# Designing an antibody Fv against a YciI family protein

The target was a YciI family protein from Gulosibacter sediminis.

Target sequence: MPQYIIYFNQQWVSEHSLEWFAERGPLAAAVVEEMRKAGVLIFAAGVDDRVDAAVTAEPTGAGAKITNGLFAESEQHLGGLTLIEVADDAAAADWGGRLAEACGWPQQIRRVD

Starting Fv, with each chain numbered sequentially: VH: EVQLVESGGGLVQPGGSLRLSCATSGYTDGSYAMHWMRQAPGKGLEWVAGILSSGRRKSYADSVKGRFTISVDKSKNTLYLQMNSLRAEDTAVYYCARISAITSSDGRILYAVWGQGTLVTVSS VL: DIQMTQSPSSLSASVGDRVTITCRASQDISNYLNWYQQKPGKAPKLLIYYASNLASGVPSRFSGSGSGTDYTLTISSLQPEDFATYYCQQSDFHPITFGAGTKVEIK

Backbone model:
């Protein structure tokens, strides 16, 4: 069966109160648990929000250049991801839609080859 | 019942540092927000910083960004506020507060529990 | 930031009076509005949450009403222990914000 990544960039998350986020977290976790019970879940995680703890590796031809922080050329960064294995694009879109509603922000669904 | 107790306040010189603690007892499970609020003498209430109980999201008032750091230690059920580069205008009673959201048939319900406060005085 | 405009800033009233305090948000806050009572030297005490629900142990003479941008705290018959400062607070939008307070004084 094909695999799909469901992800969001942190910039897609609108400003809301901390209380709003505290409420949404359990809702999102419930959808991920449904994926697990349905046998479609491969992996799900939020990405560490300490952007200054990230590192960037860039090629030089003579070894990688490692710098602290996010890739400076990008305006966005990954906020979280969910990997699933389902029969087709329609099944993936259904799970992605349910996750988007539970989180309260957009999710991008793409097939992984 | 949930109870919050602040500590770590005191007298400090401008430019100095203090670390406030907020110990939580009672029900500590679940998803909720923790906040630091402050009240300068004779003034109204001001939000300072907030954090999810998971530690995943933090935010700060513009007046304290870059100087204050909020954190939570779930193993100790304790909220912290590290205050650096203190200024006279940071003088206030500092309260910690827990705000919970519970969905019910009447909609979303927000409860707030406050500690009794700890005084921070920034003076030469 | 959501601005909370609280009126009046102070009022004088007698025991037994009906007291009304208003709070206006700069945009719709969907009833995520709390009312607090604060006495000198004490932490704020929650009176009303979600615009209209009485917090545990709060006397029934306190009531909250309103929706959207306009909210009201009412004390139906003011008691001696009700002389205090009252604050509204929204928590729909980041950051949470407070009204400037209403001091209720004895006439």
């Amino acid at each position: 069966m094909p695999q799909y990544i469901i992800y969001f960039n942190q910039q897609w998350v609108s400003e809301h109160s901390l209380e709003w986020f505290a409420e949404r977290g359990p809702l999102a976790a419930a959808v991920v648990e449904e994926m697990r019970k349905a046998g479609v879940l491969i992996f799900a995680a939020g990405v560490d929000d300490r952007v200054d703890a990230a590192v960037t590796a860039e090629p030089t031809g003579a070894g990688a250049k490692i710098t602290n922080g996010l890739f400076a050329e990008s305006e966005q960064h990954l906020g979280g991801l969910t990997l699933i294995e389902v029969a087709d694009d329609a099944a993936a879109a259904d799970w992605g839609g349910r996750l988007a509603e539970a989180c309260g922000w957009p999710q991008q669904i793409r097939r992984v080859d | 019942e949930v109870q919050l107790v602040e500590s770590g306040g005191g007298l400090v010189q401008p430019g100095g540092s203090l670390r406030l603690s907020c110990a939580t007892s009672g029900y500590t499970d679940g998803s909720y927000a923790m906040h630091w609020m402050r009240q300068a003498p004779g003034k109204g209430l001001e939000w300072v910083a907030g954090i999810l109980s998971s530690g995943r999201r933090k935010s700060y008032a513009d007046s304290v960004k870059g100087r204050f750091t909020i954190s939570v230690d779930k193993s100790k059920n304790t909220l912290y506020l590290q205050m650096n580069s203190l200024r006279a205008e940071d003088t206030a009673v500092y309260y910690c507060a827990r705000i919970s959201a519970i969905t019910s048939s009447d909609g979303r319900i927000l409860y707030a529990v406050w500690g009794q406060g700890t005084l921070v005085t920034v003076s030469s | 930031d959501i601005q909370m405009t609280q009126s009046p800033s102070s009022l004088s009233a007698s025991v037994g009076d009906r007291v009304t305090i208003t709070c206006r948000a700069s945009q719709d806050i969907s009833n995520y509005l709390n009312w607090y009572q604060q006495k000198p030297g004490k932490a704020p005490k929650l009176l009303i949450y979600y615009a209209s629900n009485l917090a545990s142990g709060v006397p029934s003479r306190f009531s909250g009403s309103g929706s959207g941008t306009d909210y009201t705290l009412t004390i139906s018959s003011l008691q001696p222990e009700d002389f205090a400062t009252y604050y509204c607070q929204q928590s729909d939008f980041h950051p949470i914000t407070f009204g400037a307070g209403t001091k209720v004084e004895i006439k």

All structures and all effects of mutations described here were computed predictions, not measurements.

## Heavy I99Y

Versus the starting design, heavy I99Y was predicted to bind about equally well. Heavy Ile99, in CDR-H3, rested against Glu19 on a target helix, and tyrosine did the same. The larger ring found no new partner, and the starting design remained the current lead.

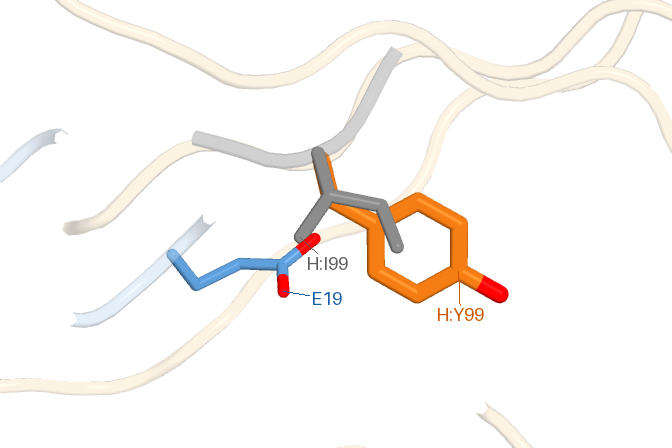
Heavy I99Y beside target Glu19, with the old side chain in gray, the new one in orange and target residues in blue. Throughout, dashed lines are the polar contacts of just the one model drawn; a bond that most other predictions lack is treated as absent in the text.

## Heavy Y32E/I51Y/R56Q/I99D

The binder was altered by heavy Y32E/I51Y/R56Q/I99D, and its predicted grip loosened greatly. Heavy Tyr32, Ile51 and Arg56 had only grazed target Ala22, Leu18 and Asp49, respectively, while heavy Ile99 had leaned on Glu19. The variant could not be placed reliably on the target and was dropped. New carboxylates near Glu19 may have been repelled, but no single mutation could be blamed.

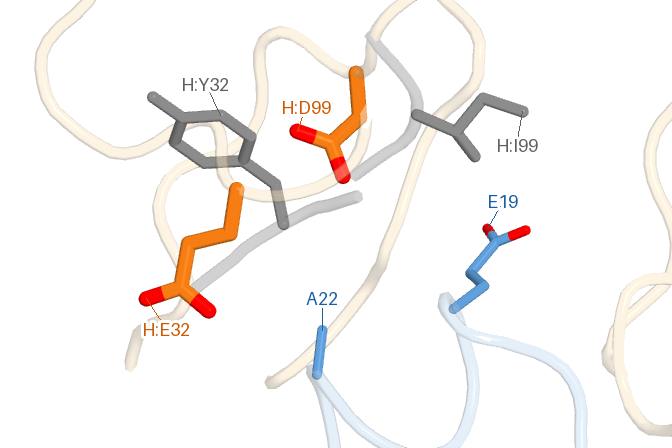
Heavy I99D and Y32E with target Glu19 and Ala22.

## Light D92Y

Once light D92Y was introduced, the modelled interaction strengthened. Light Asp92, in CDR-L3, had scarcely reached target Ser17. Tyrosine lay against target His16 and Trp20, while its backbone hydrogen-bonded to His16 and to the backbone of Ser17. An aromatic ring probably suited these ring-bearing neighbours better than a small, charged side chain. This variant became the current lead.

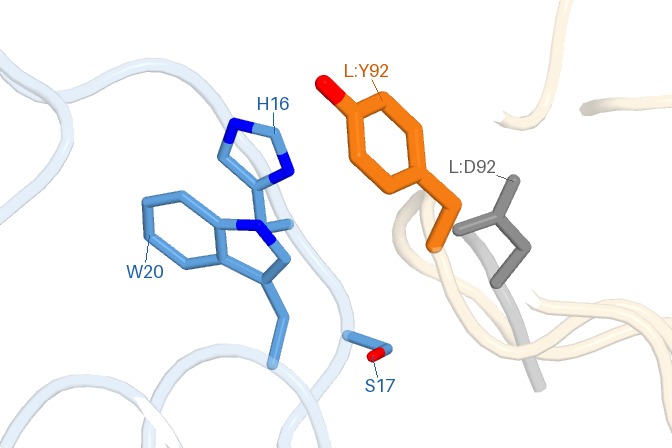
Light D92Y with target His16, Ser17 and Trp20.

## Heavy H35R with light I96Y

Binding-wise, the heavy H35R plus light I96Y variant was predicted to be severely impaired. Heavy His35, in CDR-H1, had touched target Leu18 and hydrogen-bonded to Glu19, and light Ile96 had brushed Ser17 and Glu19. No trustworthy binding arrangement emerged afterwards. Although arginine can pair with glutamate, the two larger side chains may have crowded this site. Neither was kept.

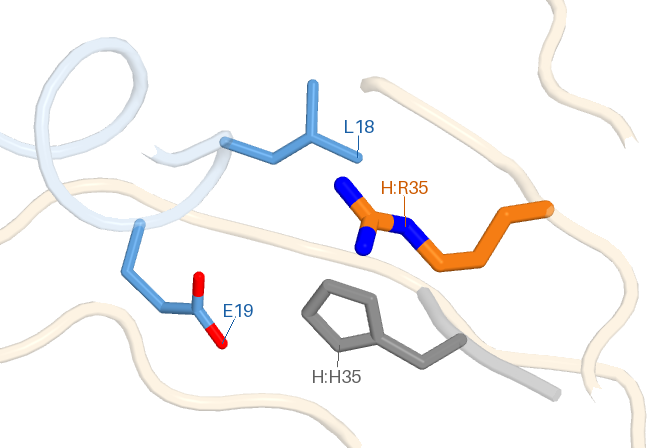
Heavy H35R near target Leu18 and Glu19, with the variant laid onto the earlier design's pose.

## Light S91H

Predicted affinity following light S91H turned out higher. Like serine, histidine at this CDR-L3 position touched target Glu19 and used its backbone to hydrogen-bond to Ser17. Elsewhere, heavy His35 lost contact with Leu18. These contacts did not explain the gain, though an imidazole is a plausible neighbour for a carboxylate. The mutation joined the current lead.

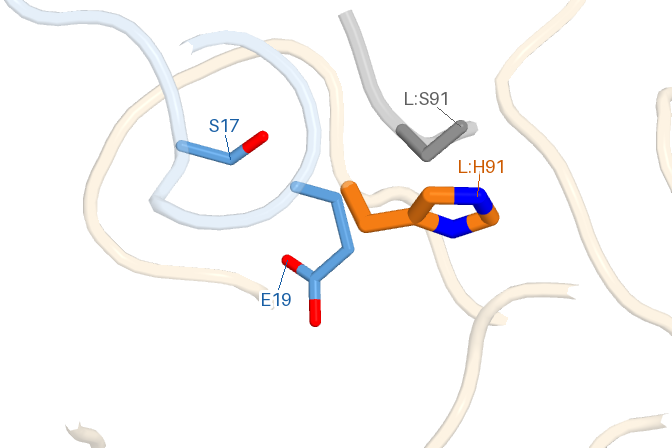
Light S91H with target Ser17 and Glu19.

## Heavy L52A/I99L

Versus the current lead, heavy L52A/I99L was predicted to bind far worse. Heavy Leu52, in CDR-H2, had covered target Leu18 and Ala22, whereas alanine only just reached Leu18. Leucine at heavy 99 kept the Glu19 contact. Lost hydrophobic packing at heavy 52 was the likelier cause, although neither mutation was tested alone. Both were discarded.

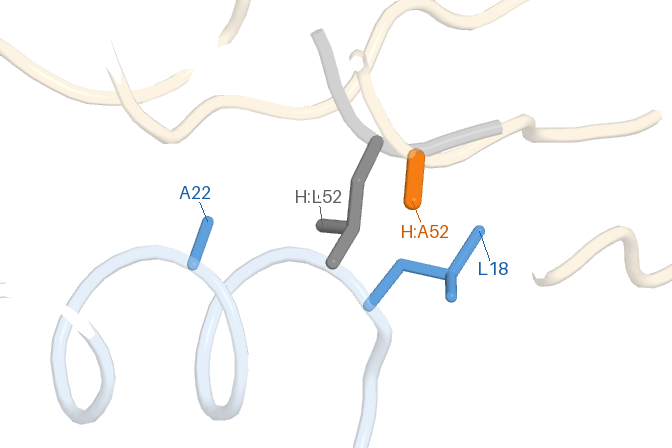
Heavy L52A with target Leu18 and Ala22.

## Light H94N

The binder was altered by light H94N, which loosened its predicted hold. Light His94, in CDR-L3, had lain against Glu15 in a target loop, with a hydrogen bond joining their backbones. Asparagine gave up both interactions and touched Ser17 instead. A new hydrogen bond from heavy Ser100 to Glu19 apparently failed to compensate, and the current lead stood.

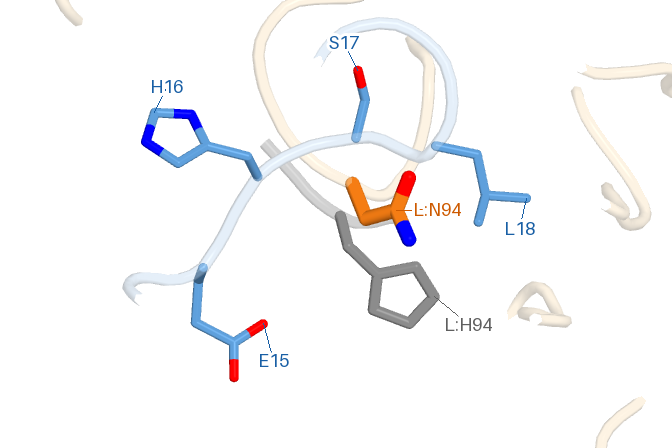
Light H94N beside target Glu15, His16, Ser17 and Leu18.

## Heavy A101I

Once heavy A101I was introduced, the predicted interaction persisted essentially unaltered. Neither alanine nor isoleucine at this CDR-H3 position made lasting contact with the target, so the extra hydrophobic surface presumably had nothing to cover. The current lead kept alanine.

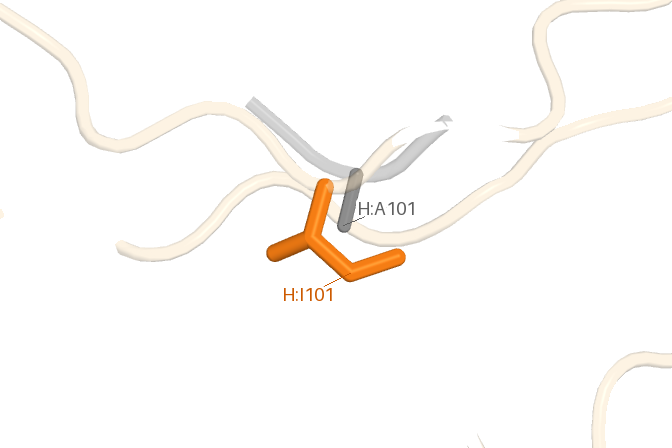
Heavy A101I, with no target residue close enough to be drawn.

## Heavy Y32L/I99Y

Binding-wise, the heavy Y32L/I99Y variant was predicted to be much impaired. Heavy Leu32 met target Glu19, Ala22 and Glu23, where tyrosine had only skimmed Ala22, and heavy Tyr99 stayed against Glu19. CDR-L3 also gained contacts with His16, Ser17 and Leu18.

However, heavy Ser31 lost its hydrogen bond to the Ala22 backbone, and heavy Leu52 came away from Ala22. The new contacts may have displaced more useful ones. The pair was rejected.

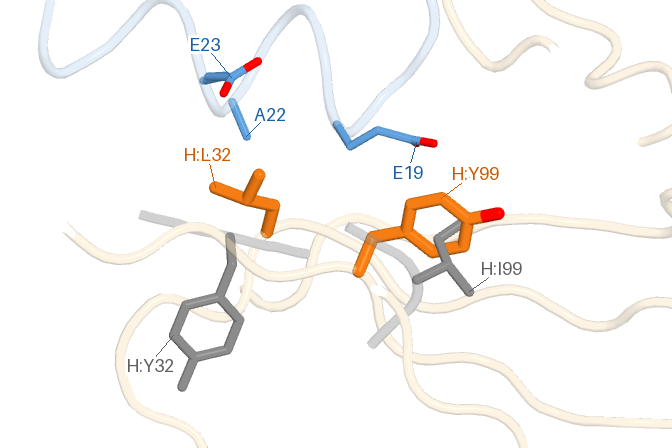
Heavy Y32L/I99Y with target Glu19, Ala22 and Glu23.

## Heavy H35E with light F93Y

Predicted affinity following heavy H35E and light F93Y turned out higher. Heavy Glu35 still touched target Glu19, but exchanged histidine's hydrogen bond for a close approach of like charges, normally a penalty. Light Tyr93, like phenylalanine, only grazed Glu15, His16 and Ser17.

Elsewhere, light His91 gained a hydrogen bond to Glu19, heavy Ala101 reached Glu23 and heavy Thr103 reached Leu27. These adjustments may have outweighed the repulsion, but neither mutation could be credited separately. Both entered the current lead.

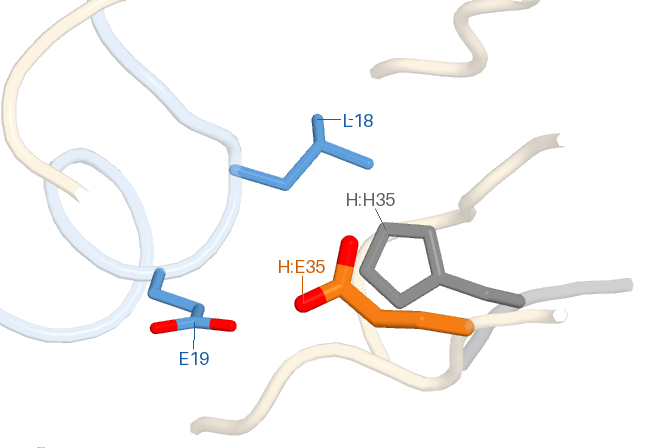
Heavy H35E with target Leu18 and Glu19.

## Heavy S31F/A33K/R57T/T103K

Versus the current lead, heavy S31F/A33K/R57T/T103K was predicted to bind far worse, and its placement on the target was uncertain. All the replaced residues had engaged the target helix. Heavy Ser31 had hydrogen-bonded to the Ala22 backbone and touched Pro26, heavy Ala33 had fitted against Leu18 and Glu19, and heavy Arg57 had lain along Leu18 and Phe21. Heavy Thr103 had hydrogen-bonded to Glu23 and touched Leu27.

Bulky replacements for small, close-fitting residues may have prevented docking, even with lysines offered to an acidic surface. The variant was set aside.

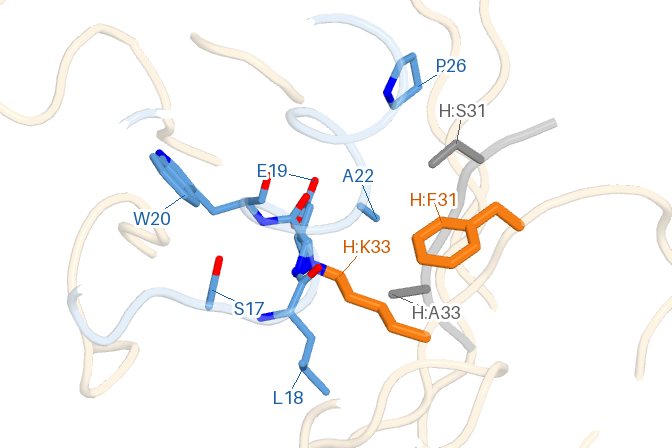
Heavy A33K and S31F near target Leu18, Glu19, Ala22 and Pro26.

## Heavy S31I/Y32I with light Y50R/H94Q

The binder was altered by heavy S31I/Y32I and light Y50R/H94Q, and its modelled grip loosened sharply. Light Arg50, in CDR-L2, turned tyrosine's hydrogen bond to target Glu23 into a salt bridge. Light Gln94 kept the backbone bond to Glu15 and added contact with His16 and Ser17, and heavy Ile32 settled against Glu19 and Ala22.

Heavy Ile31, however, lost serine's hold on Ala22 and Pro26. Heavy Glu35, Leu52 and Ala101 also parted from Glu19, Ala22 and Glu23, respectively. As with Y32L/I99Y, the heavy chain seemed to sit less well on the helix. Nothing was carried forward.

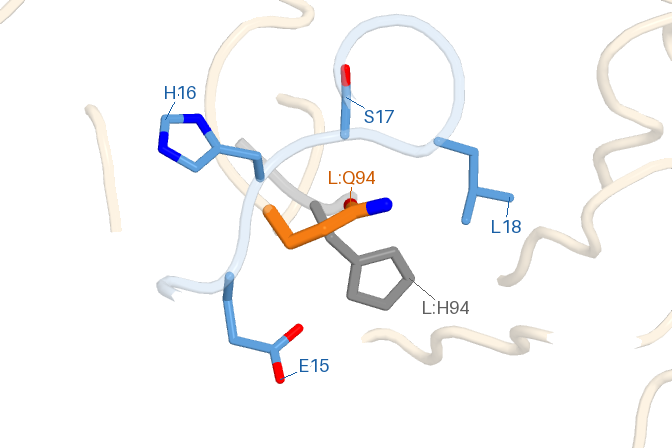
Light H94Q with target Glu15, His16, Ser17 and Leu18.

## Heavy I51L/A101I with light H94N/I96L

Once heavy I51L/A101I and light H94N/I96L were introduced, the predicted interaction strengthened. Light Leu96 pressed against target Glu19, which isoleucine had only brushed. Heavy Ile101 kept the Glu23 contact that alanine had acquired, and heavy Leu51 remained at the fringe of Leu18. Light Tyr93 gained contact with His16, while light His91 stopped packing against Glu19 but still hydrogen-bonded to it.

Light Asn94 here preserved the contact and backbone bond with Glu15, which it had lost when tried alone. Its effect therefore seemed to depend on its surroundings. The gain belonged to the whole set, which became the current lead.

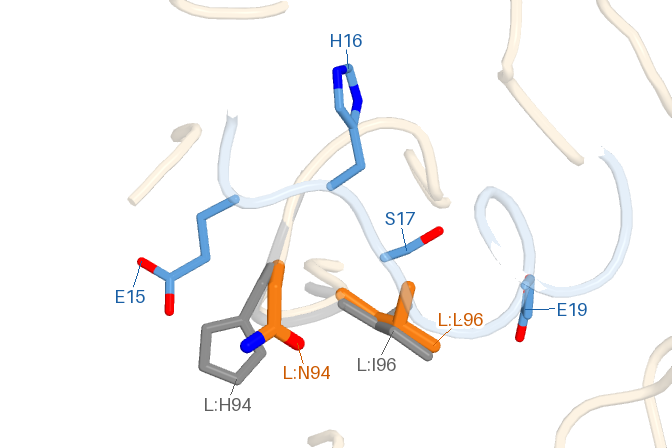
Light H94N/I96L with target Glu15, His16, Ser17 and Glu19.

## Light Y92S

Binding-wise, the light Y92S variant was predicted to be impaired. Serine retained the backbone hydrogen bonds to target His16 and Ser17 but lost the ring's packing against His16 and Trp20. Light Leu96 also left Glu19, while light Tyr32 gained a hydrogen bond to Arg24. Together with D92Y, this suggested that the ring mattered beyond the backbone bonds. Tyrosine stayed.

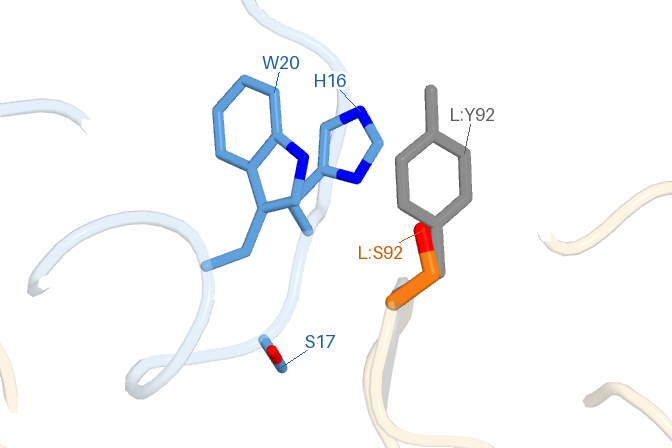
Light Y92S with target His16, Ser17 and Trp20.

## Heavy I99Y

Predicted affinity following heavy I99Y on the current lead turned out lower. Tyrosine again touched target Glu19, and light Asn94 gained contact with His16. However, light His91 lost its hydrogen bond to Glu19, and light Tyr32 no longer lay against Glu23. A ring tolerated in the starting design may have disturbed the remodelled surroundings of Glu19, so isoleucine was retained.

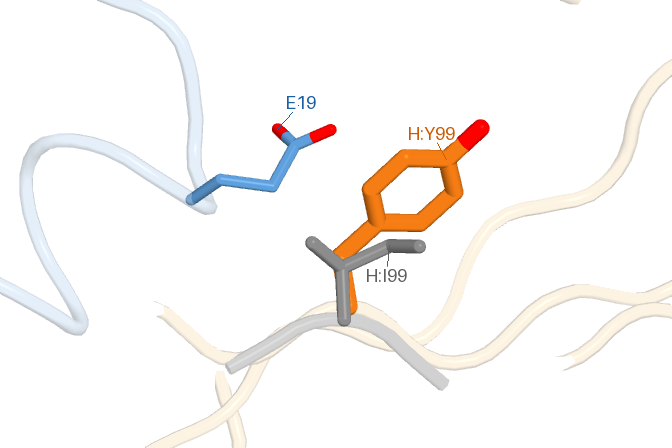
Heavy I99Y beside target Glu19.

## The final design

The best design overall carried heavy H35E/I51L/A101I and light S91H/D92Y/F93Y/H94N/I96L. It was predicted to bind far better than the start, with a confidently modelled interface.

Final Fv: VH: EVQLVESGGGLVQPGGSLRLSCATSGYTDGSYAMEWMRQAPGKGLEWVAGLLSSGRRKSYADSVKGRFTISVDKSKNTLYLQMNSLRAEDTAVYYCARISIITSSDGRILYAVWGQGTLVTVSS VL: DIQMTQSPSSLSASVGDRVTITCRASQDISNYLNWYQQKPGKAPKLLIYYASNLASGVPSRFSGSGSGTDYTLTISSLQPEDFATYYCQQHYYNPLTFGAGTKVEIK

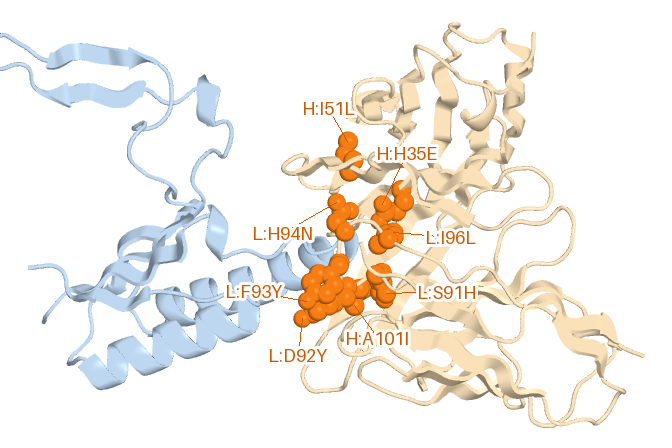
The whole final complex, with the target in pale blue, the binder in pale orange and side chains that differ from the start as orange spheres.

## What this target wants from a binder

Along the target's Glu15 to Ser17 loop, the predictions favored backbone hydrogen bonds from light 91, 92 and 94. The clearest side-chain preference was tyrosine at light 92, covering target His16 and Trp20.

On the target helix, the favored designs kept hydrophobic heavy Leu52 over Leu18, Phe21 and Ala22, with heavy Arg57 alongside and small residues at heavy 31 and 33. Target Glu19 was met by a hydrogen-bonding histidine at light 91 and aliphatic residues at heavy 99 and light 96. Heavy Glu35 was accommodated there without being shown to help by itself. Target Glu23 took hydrogen bonds from heavy Thr103 and light Tyr32, and a salt bridge from heavy Arg108.

The predictions argued against a small or acidic residue at light 92, and against tyrosine at heavy 99 in the remodelled site. Variants that shrank heavy Leu52, replaced heavy Ser31 or Tyr32, or put long basic residues beside Glu19 all fared much worse, though always in combination with other mutations. Added contacts or complementary charges were not enough when the existing fit to the helix was lost.